Side-chain changes in a minibinder against an ASCH domain-containing protein

The starting design is a 65-residue minibinder with two helices, a short strand and a tail, modelled against an ASCH domain-containing protein from Enterobacterales.

Target sequence: MDSEIALFWLKIVQQHPELEGRIYHAEHFGTPGDLAQQLSELIVSGEKYATCGALDEYWHEGMTIPTAGYLTIVLDGHEKPVAAIETTQISLRRFRDVDAIFAAAEGEGDKSLAYWRQAHQAFFETSQLAIGKTFSEDMWLVCEHFRVLGVAETTTAPI

Starting binder: QSEEIIKEILQMLIEIVPQLLEDMGDSSSDKDIQIVIQILQILMQLQQEFNDKDGKDVVSKSKRF

Structure prediction before any mutation:
């Protein structure tokens, strides 16, 4: 039971009463561990306000495809809830068609398109193989913009 | 139950649309491609609303970077 996540959601609903009874999805971004931690920090800081995922991976695994109104509790690299976000807009773009504006909105690295392409190709090469496919620049991406509904109280994590 | 059948139908439609986009290829007009994308976005919204109505939570499952 992830009671910590449920308690975090309760706090979000206190700030956003219109969300009471709404379904949320607790997820990390990227891969578990260091990448999920880094991406969660970018979301909390406001530097990352866009994300993407492969369309065929959503369908292959029978997962809900995020669209406007989709509610996410962002988990950090230790699976702790650190933010709640709401998807505000989606688009479908081929990997090759992602532009510099969207790459900057994902907020990663130096925020360049070149960094975005390198990082996402590496990510999708692994995830596509897991569903029996290979990376293609023609693959369709569900591209999302989102807004932050709230963040967790500041905590100091000992090292 | 009828809700399970509807979810299966939505899943099948969502799987067909990307194949339609691929089959249309470079020979299709921009308007035709935009219409297919709009249909897909509607299906994706319906899938989200239907899954939210079902009330199932998916934890630690992510395809987003």
């Amino acid at each position: 039971m992830d009671s910590e996540i449920a308690l975090f959601w309760l706090k979000i609903v206190q700030q956003h009463p219109e969300l009471e009874g709404r379904i949320y999805h607790a997820e990390h971004f990227g891969t578990p561990g260091d990448l999920a931690q880094q991406l969660s920090e970018l979301i909390v800081s406001g530097e990352k306000y866009a994300t993407c995922g492969a369309l065929d991976e959503y369908w292959h695994e029978g997962m809900t495809i995020p669209t406007a109104g989709y509610l996410t509790i962002v988990l950090d690299g230790h699976e702790k809830p650190v933010a709640a976000i709401e998807t505000t807009q989606i688009s479908l773009r081929r990997f090759r068609d992602v532009d510099a504006i969207f790459a900057a909105a994902e907020g990663e690295g130096d925020k360049s398109l070149a960094y975005w392409r390198q990082a996402h190709q590496a990510f999708f090469e692994t995830s596509q193989l897991a569903i029996g496919k290979t990376f293609s620049e023609d693959m369709w991406l569900v591209c999302e913009h989102f807004r932050v509904l709230g963040v967790a109280e500041t905590t100091t994590a000992p090292i | 139950q009828s809700e399970e059948i509807i979810k299966e139908i939505l899943q099948m439609l969502i799987e067909i649309v990307p194949q339609l986009l691929e089959d249309m290829g470079d020979s299709s007009s921009d308007k035709d491609i935009q219409i297919v994308i709009q249909i897909l976005q509607i299906l994706m919204q319906l899938q989200q609303e239907f899954n939210d109505k079902d009330g199932k939570d998916v934890v630690s499952k992510s395809k987003r970077f």

The first helix rests on target Trp59 and Trp140, and the second crosses target Ile65, Thr67 and Leu92. The strand pairs with target Ala26, and the tail ends with binder Arg64 and Phe65 tucked against the target. All structures and binding effects here are computed predictions, not laboratory measurements. Each variant applies swaps to the incumbent, the best binder so far, and is compared with it.

Variant 1. K63P replaces a tail lysine that lies against target Glu57, Tyr58 and Met63 and forms a salt bridge with Glu61. Predicted binding is unchanged, so the starting design stays. Proline keeps the packing on Tyr58 and Met63 without the salt bridge, suggesting that this charge pair is dispensable.

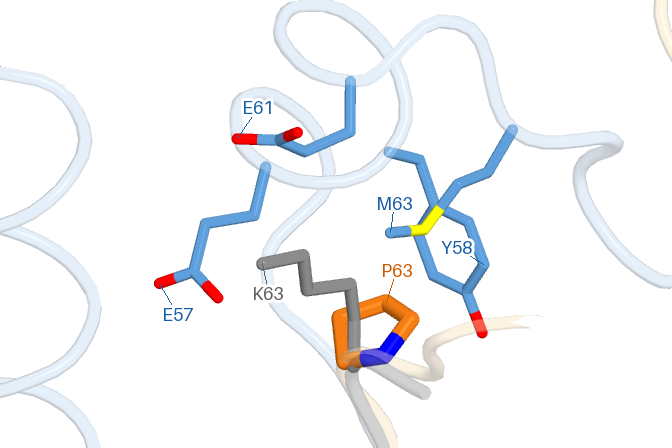
K63P beside target Glu57, Tyr58, Glu61 and Met63, with the old side chain gray, the new one orange and target residues blue. The close-ups each come from a single predicted structure, whose polar contacts are dashed; the discussion ignores those that don't recur across predictions.

Variant 2. V59R changes a strand valine that only grazes target Asp2 and Ala26. The variant is superior by the score and becomes the incumbent. Arginine forms a salt bridge with target Asp2 and packs on Ile5, probably helping by reaching an acidic surface too distant for valine.

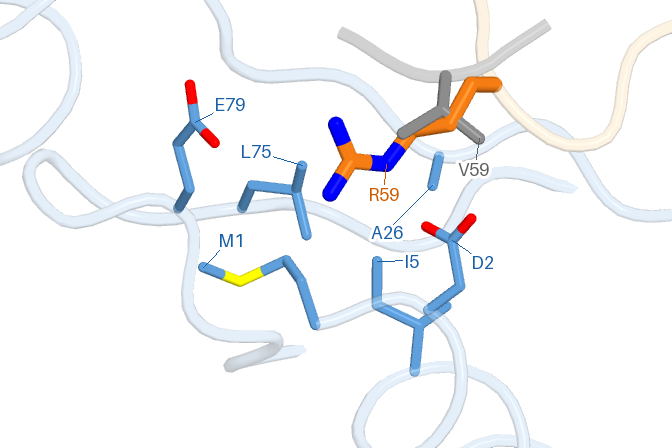
V59R near target Asp2, Ile5, Ala26 and Glu79.

Variant 3. R64L removes the arginine that forms salt bridges with target Glu27 and Glu144, hydrogen-bonds to Thr72 and packs on Phe29. Predicted binding is reduced, and the swap is dropped. The binder no longer has a reliable modelled placement. Leucine cannot compensate the glutamates' charge, so arginine likely serves as an anchor.

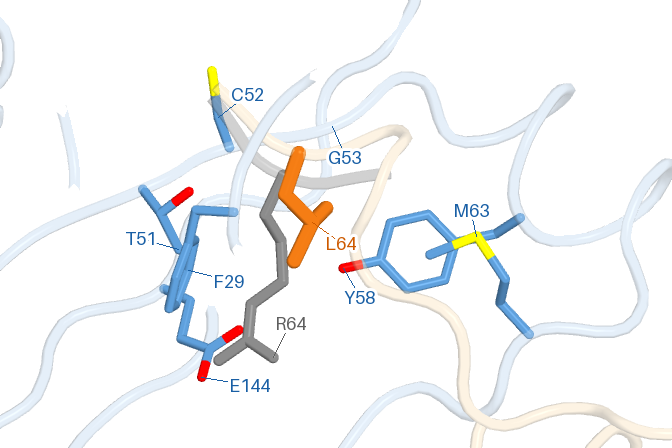
R64L among target Phe29, Cys52, Tyr58 and Glu144.

Variant 4. L21I+E22D+D57H+R64Y alters the same arginine, a leucine on target Trp140, a glutamate with no persistent partner and an aspartate skimming target Tyr24. It is inferior by the score and is set aside. Again the placement is uncertain. Losing arginine's charge could suffice, given variant 3, though the other swaps may contribute.

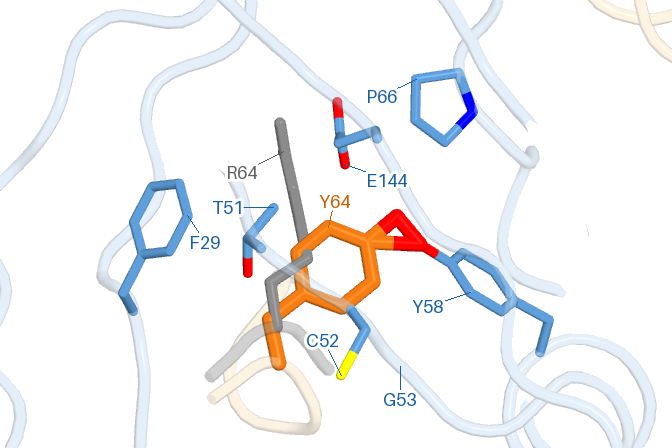
R64Y among target Phe29, Tyr58, Pro66 and Glu144.

Variant 5. K63R revisits the lysine paired with target Glu61. The score is essentially level, and lysine stays. Arginine packs against the same target residues but forms no salt bridge. Together with proline, this points to a tolerant position.

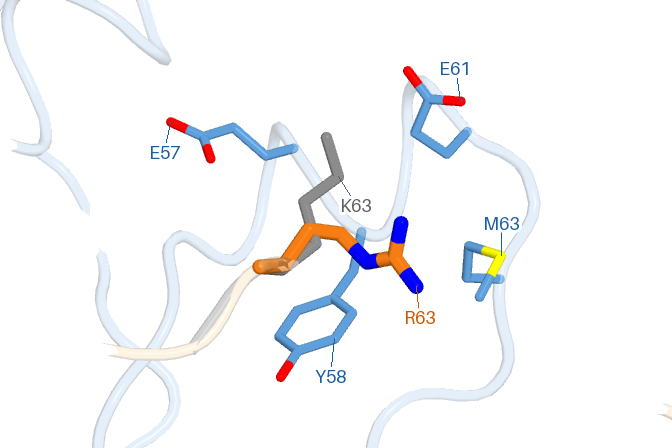
K63R beside target Glu57, Tyr58, Glu61 and Met63.

Variant 6. Q41I replaces a second-helix glutamine that, in the incumbent, makes only glancing contact with target Ile90, Ser91 and Leu92. Predicted binding is improved, and the swap is kept. Isoleucine packs on target Ile65, and a nonpolar side chain plausibly suits this hydrophobic patch better than an amide. Contacts also shift elsewhere, so the gain may not be purely local.

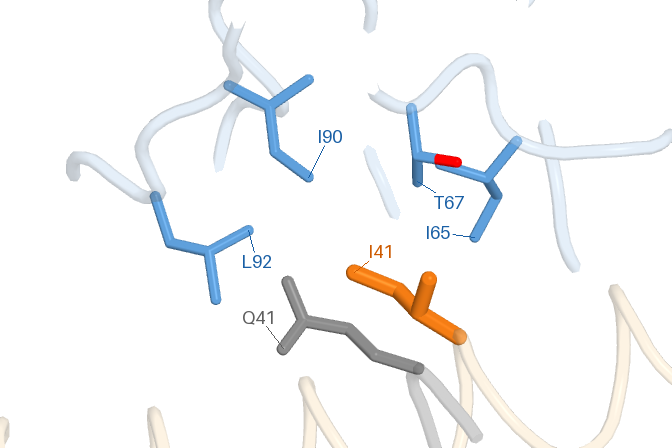
Q41I near target Ile65, Thr67, Ile90 and Leu92, with the old binder overlaid on the new pose.

Variant 7. P18I+L40V changes a first-helix proline resting on target Trp59 and a leucine brushing target Leu55 and Trp59. The pair is superior by the score and is carried forward. Binder Ile18 covers both Leu55 and Trp59, while Val40 meets target Leu92. Better nonpolar fit and a more regular helix without proline are plausible causes, but neither swap is tested alone.

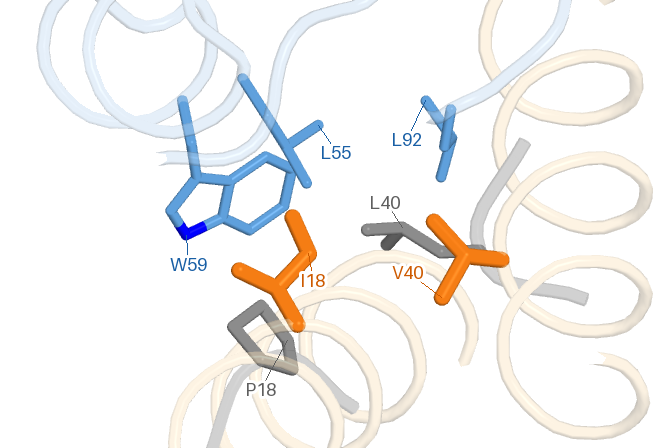
P18I+L40V near target Leu55, Trp59 and Leu92, with the old binder overlaid on the new pose.

Variant 8. M44G+D57H+S60Q+F65R changes a methionine on target Ile65 and Thr67, an aspartate on Tyr24, a serine backbone-paired with Ala26, and the terminal phenylalanine in the pocket of Leu35, Glu108, His120 and Phe123. Predicted binding is improved, and all four are adopted. Binder Arg65 retains the pocket packing and adds a salt bridge to target Glu108. Binder Gln60 hydrogen-bonds to target Glu27 and Tyr70, and His57 to the target's Tyr24 backbone. These polar gains may collectively outweigh the packing that glycine gives up.

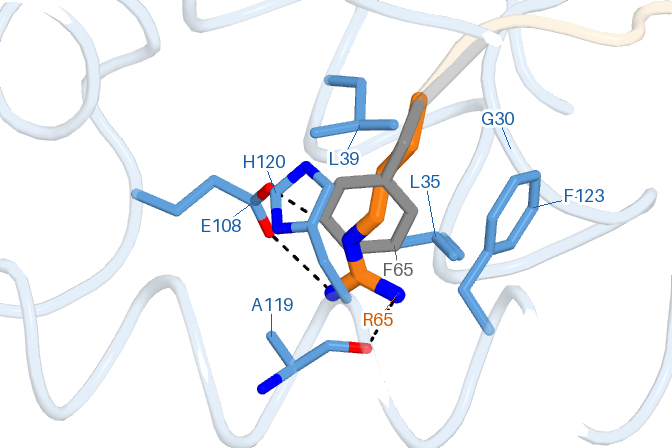
F65R among target Leu35, Glu108, Ala119, His120 and Phe123.

Variant 9. I33S+D52K+V58A+R65K alters an isoleucine on target Trp140, an aspartate paired with Arg22, a valine whose backbone binds Tyr24 and Ala26, and the terminal arginine. Predicted binding is sharply reduced, so the incumbent stands. Binder Ser33 loses the tryptophan, Lys52 brings positive charge beside target Arg22, and Ala58 loses the Tyr24 pairing. Binder Lys65 still pairs with target Glu108 but misses Leu35. Any of these could contribute.

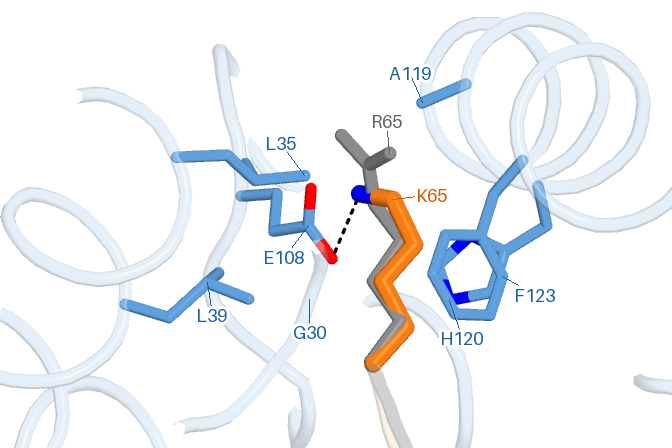
R65K among target Leu35, Glu108, Ala119, His120 and Phe123.

Variant 10. S27K changes a loop serine with no lasting target contact. Predicted binding is unchanged, and serine stays. Lysine finds no partner either, which probably explains the indifference.

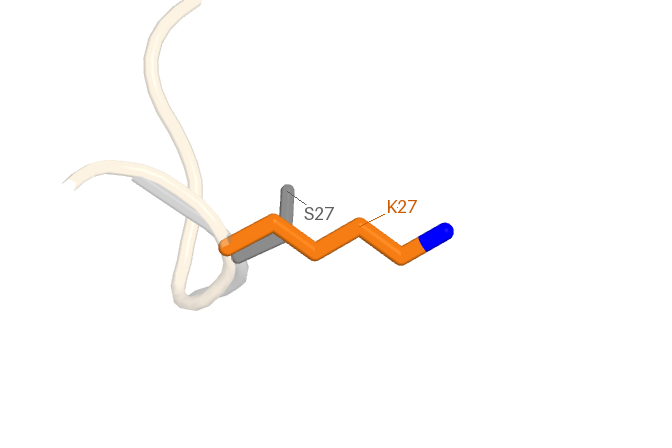
S27K, with no target residue near enough to draw.

Variant 11. E15K+N51P replaces a glutamate lying on target Trp59 and an asparagine hydrogen-bonded to Thr64. The score hardly moves, and neither swap is kept. Binder Lys15 still packs on the tryptophan, while Pro51 trades the hydrogen bond for contact with target Ile23. Binder Asp52 loses its salt bridge, but the helices add contacts, so gains and losses may cancel.

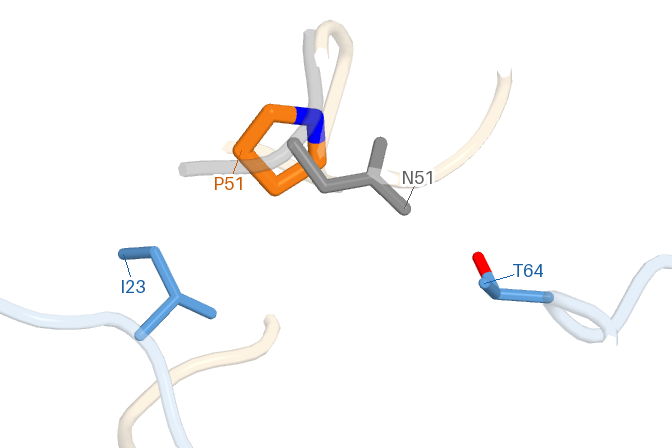
N51P beside target Ile23 and Thr64.

Variant 12. Q45K+N51L+D52F+H57N changes a glutamine on target Thr67, the asparagine bonded to Thr64, the aspartate paired with Arg22, and the histidine on Ile23 and Tyr24. This variant is inferior by the score and is discarded. Binder Lys45 and Asn57 preserve their predecessors' contacts, but Leu51 only packs on target His25 and Phe52 makes little contact. Lost polar bonds at binder positions 51 and 52 are a likely, though unisolated, cause.

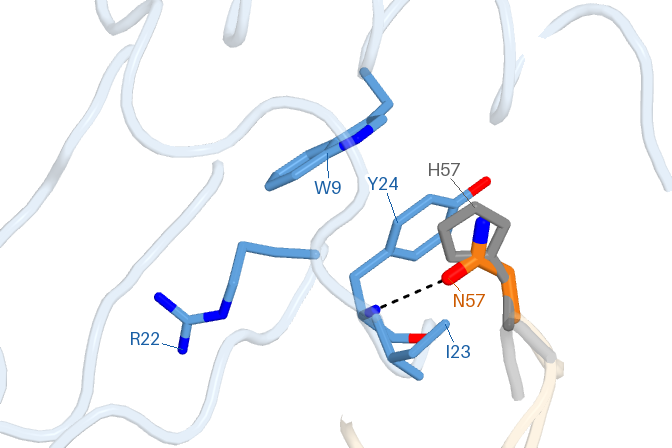
H57N near target Trp9, Arg22, Ile23 and Tyr24.

Variant 13. S29D+V36M+N51E changes a serine and a valine without stable target partners, plus the asparagine bonded to target Thr64. Predicted binding is improved, making this the incumbent. Binder Glu51 hydrogen-bonds to target His25 as well as Thr64 and packs on Ile23. Binder Asp29 remains unengaged and Met36 just grazes target Leu92. Glutamate's reach is an attractive explanation, but the swaps are not separated.

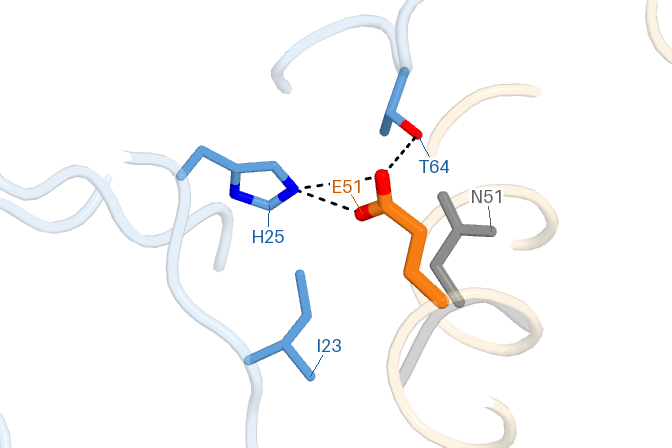
N51E beside target Ile23, His25 and Thr64.

Variant 14. Q47A shortens a glutamine that packs on target Thr64 and hydrogen-bonds to the Ile65 backbone. It is far inferior by the score, and glutamine stays. Alanine cannot make that bond and scarcely reaches Thr64. The first helix also loses contacts with target Trp59 and Ile65, suggesting that glutamine helps position the helical pair.

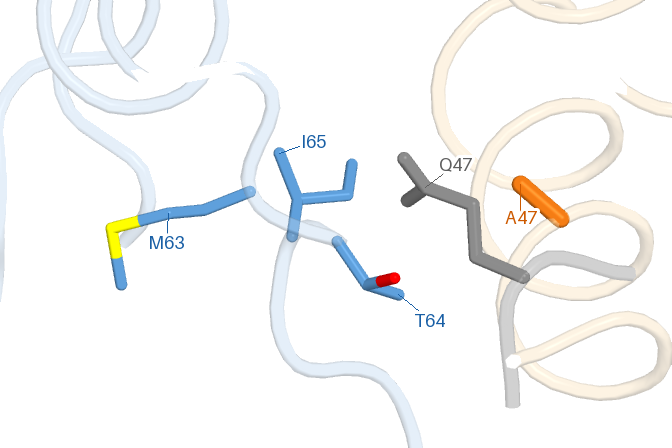
Q47A beside target Met63, Thr64 and Ile65.

Variant 15. I14E+V58P+R59K+R65M alters an isoleucine on target Trp59 and Ile65, the backbone-paired valine, the arginine now bridging target Asp2 and Glu79, and the terminal arginine. Predicted binding is greatly reduced, and the set is rejected. Binder Glu14 keeps target Trp59 but loses Ile65, and Pro58, lacking a backbone NH, gives up the strand pairing. Binder Lys59 has no steady partner, while Met65 fills the pocket without the salt bridge to target Glu108. The damage cannot be assigned to one swap.

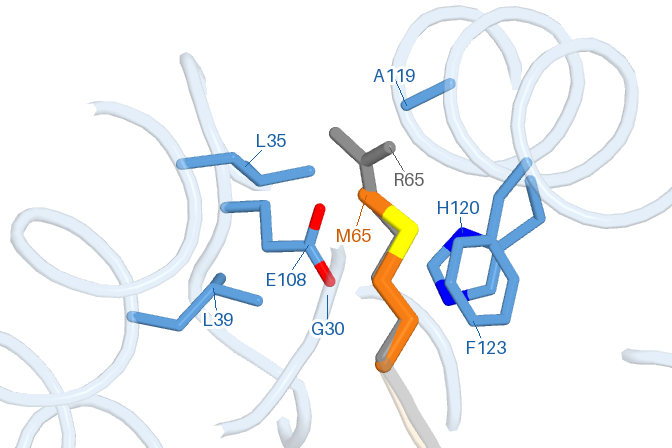
R65M among target Leu35, Glu108, Ala119, His120 and Phe123.

Variant 16. I14F+I18V+Q60I changes the isoleucines on target Trp59 and the glutamine bonded to target Glu27 and Tyr70. The result is inferior by the score, leaving the incumbent in place. Binder Phe14 adds contact with target Leu55, but Val18 loses Asp56 and Trp59. Binder Ile60 keeps its backbone pairing without the side-chain hydrogen bonds. Either loss could explain the decline.

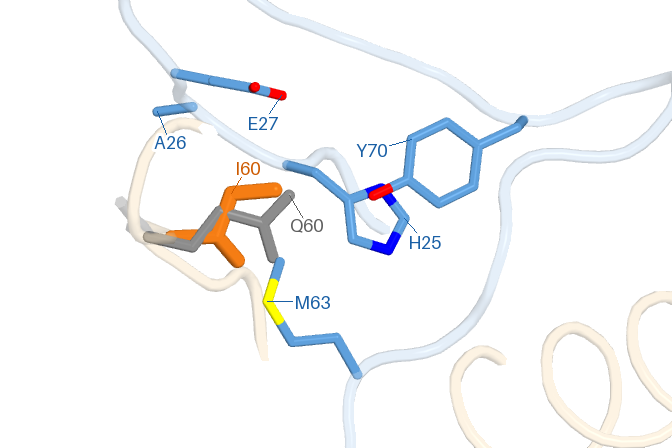
Q60I near target His25, Ala26, Glu27, Met63 and Tyr70.

The best design is variant 13, carrying P18I+S29D+V36M+L40V+Q41I+M44G+N51E+D57H+V59R+S60Q+F65R. It is far superior to the start by the score, with a confidently predicted interface.

Final binder: QSEEIIKEILQMLIEIVIQLLEDMGDSSDDKDIQIMIQIVIILGQLQQEFEDKDGKHVRQKSKRR

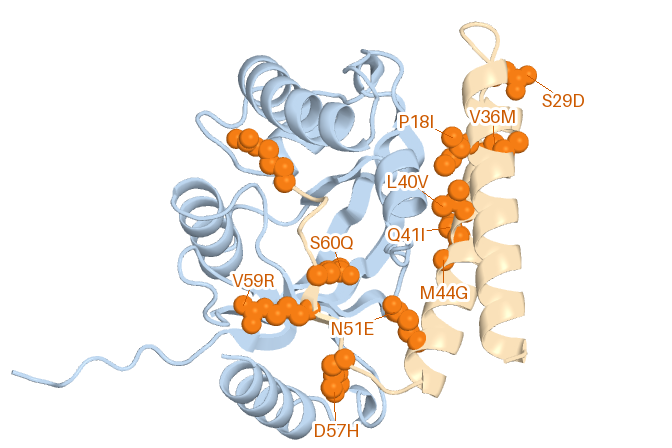
The final complex, with the target pale blue, the binder pale orange and side chains that differ from the start as orange spheres.

Single swaps give the clearest guidance. The predictions favor arginine at binder position 64 for target Glu27 and Glu144, glutamine at 47 for the Ile65 backbone, arginine at 59 for Asp2, and isoleucine at 41 for the nonpolar patch around Ile65 and Ile90. Binder positions 27 and 63 tolerate the swaps tried.

Grouped swaps give more tentative support to aliphatic side chains at binder positions 14, 18, 33 and 40, covering target Trp59, Trp140 and Leu92. They also favor glutamate at 51 for target His25 and Thr64, aspartate at 52 for Arg22, glutamine at 60 for Glu27 and Tyr70, and arginine at 65 for the Glu108 pocket. The predictions argue against an uncharged residue at binder position 64 or truncation at 47 and, less firmly, against proline in the pairing strand or positive charge facing target Arg22.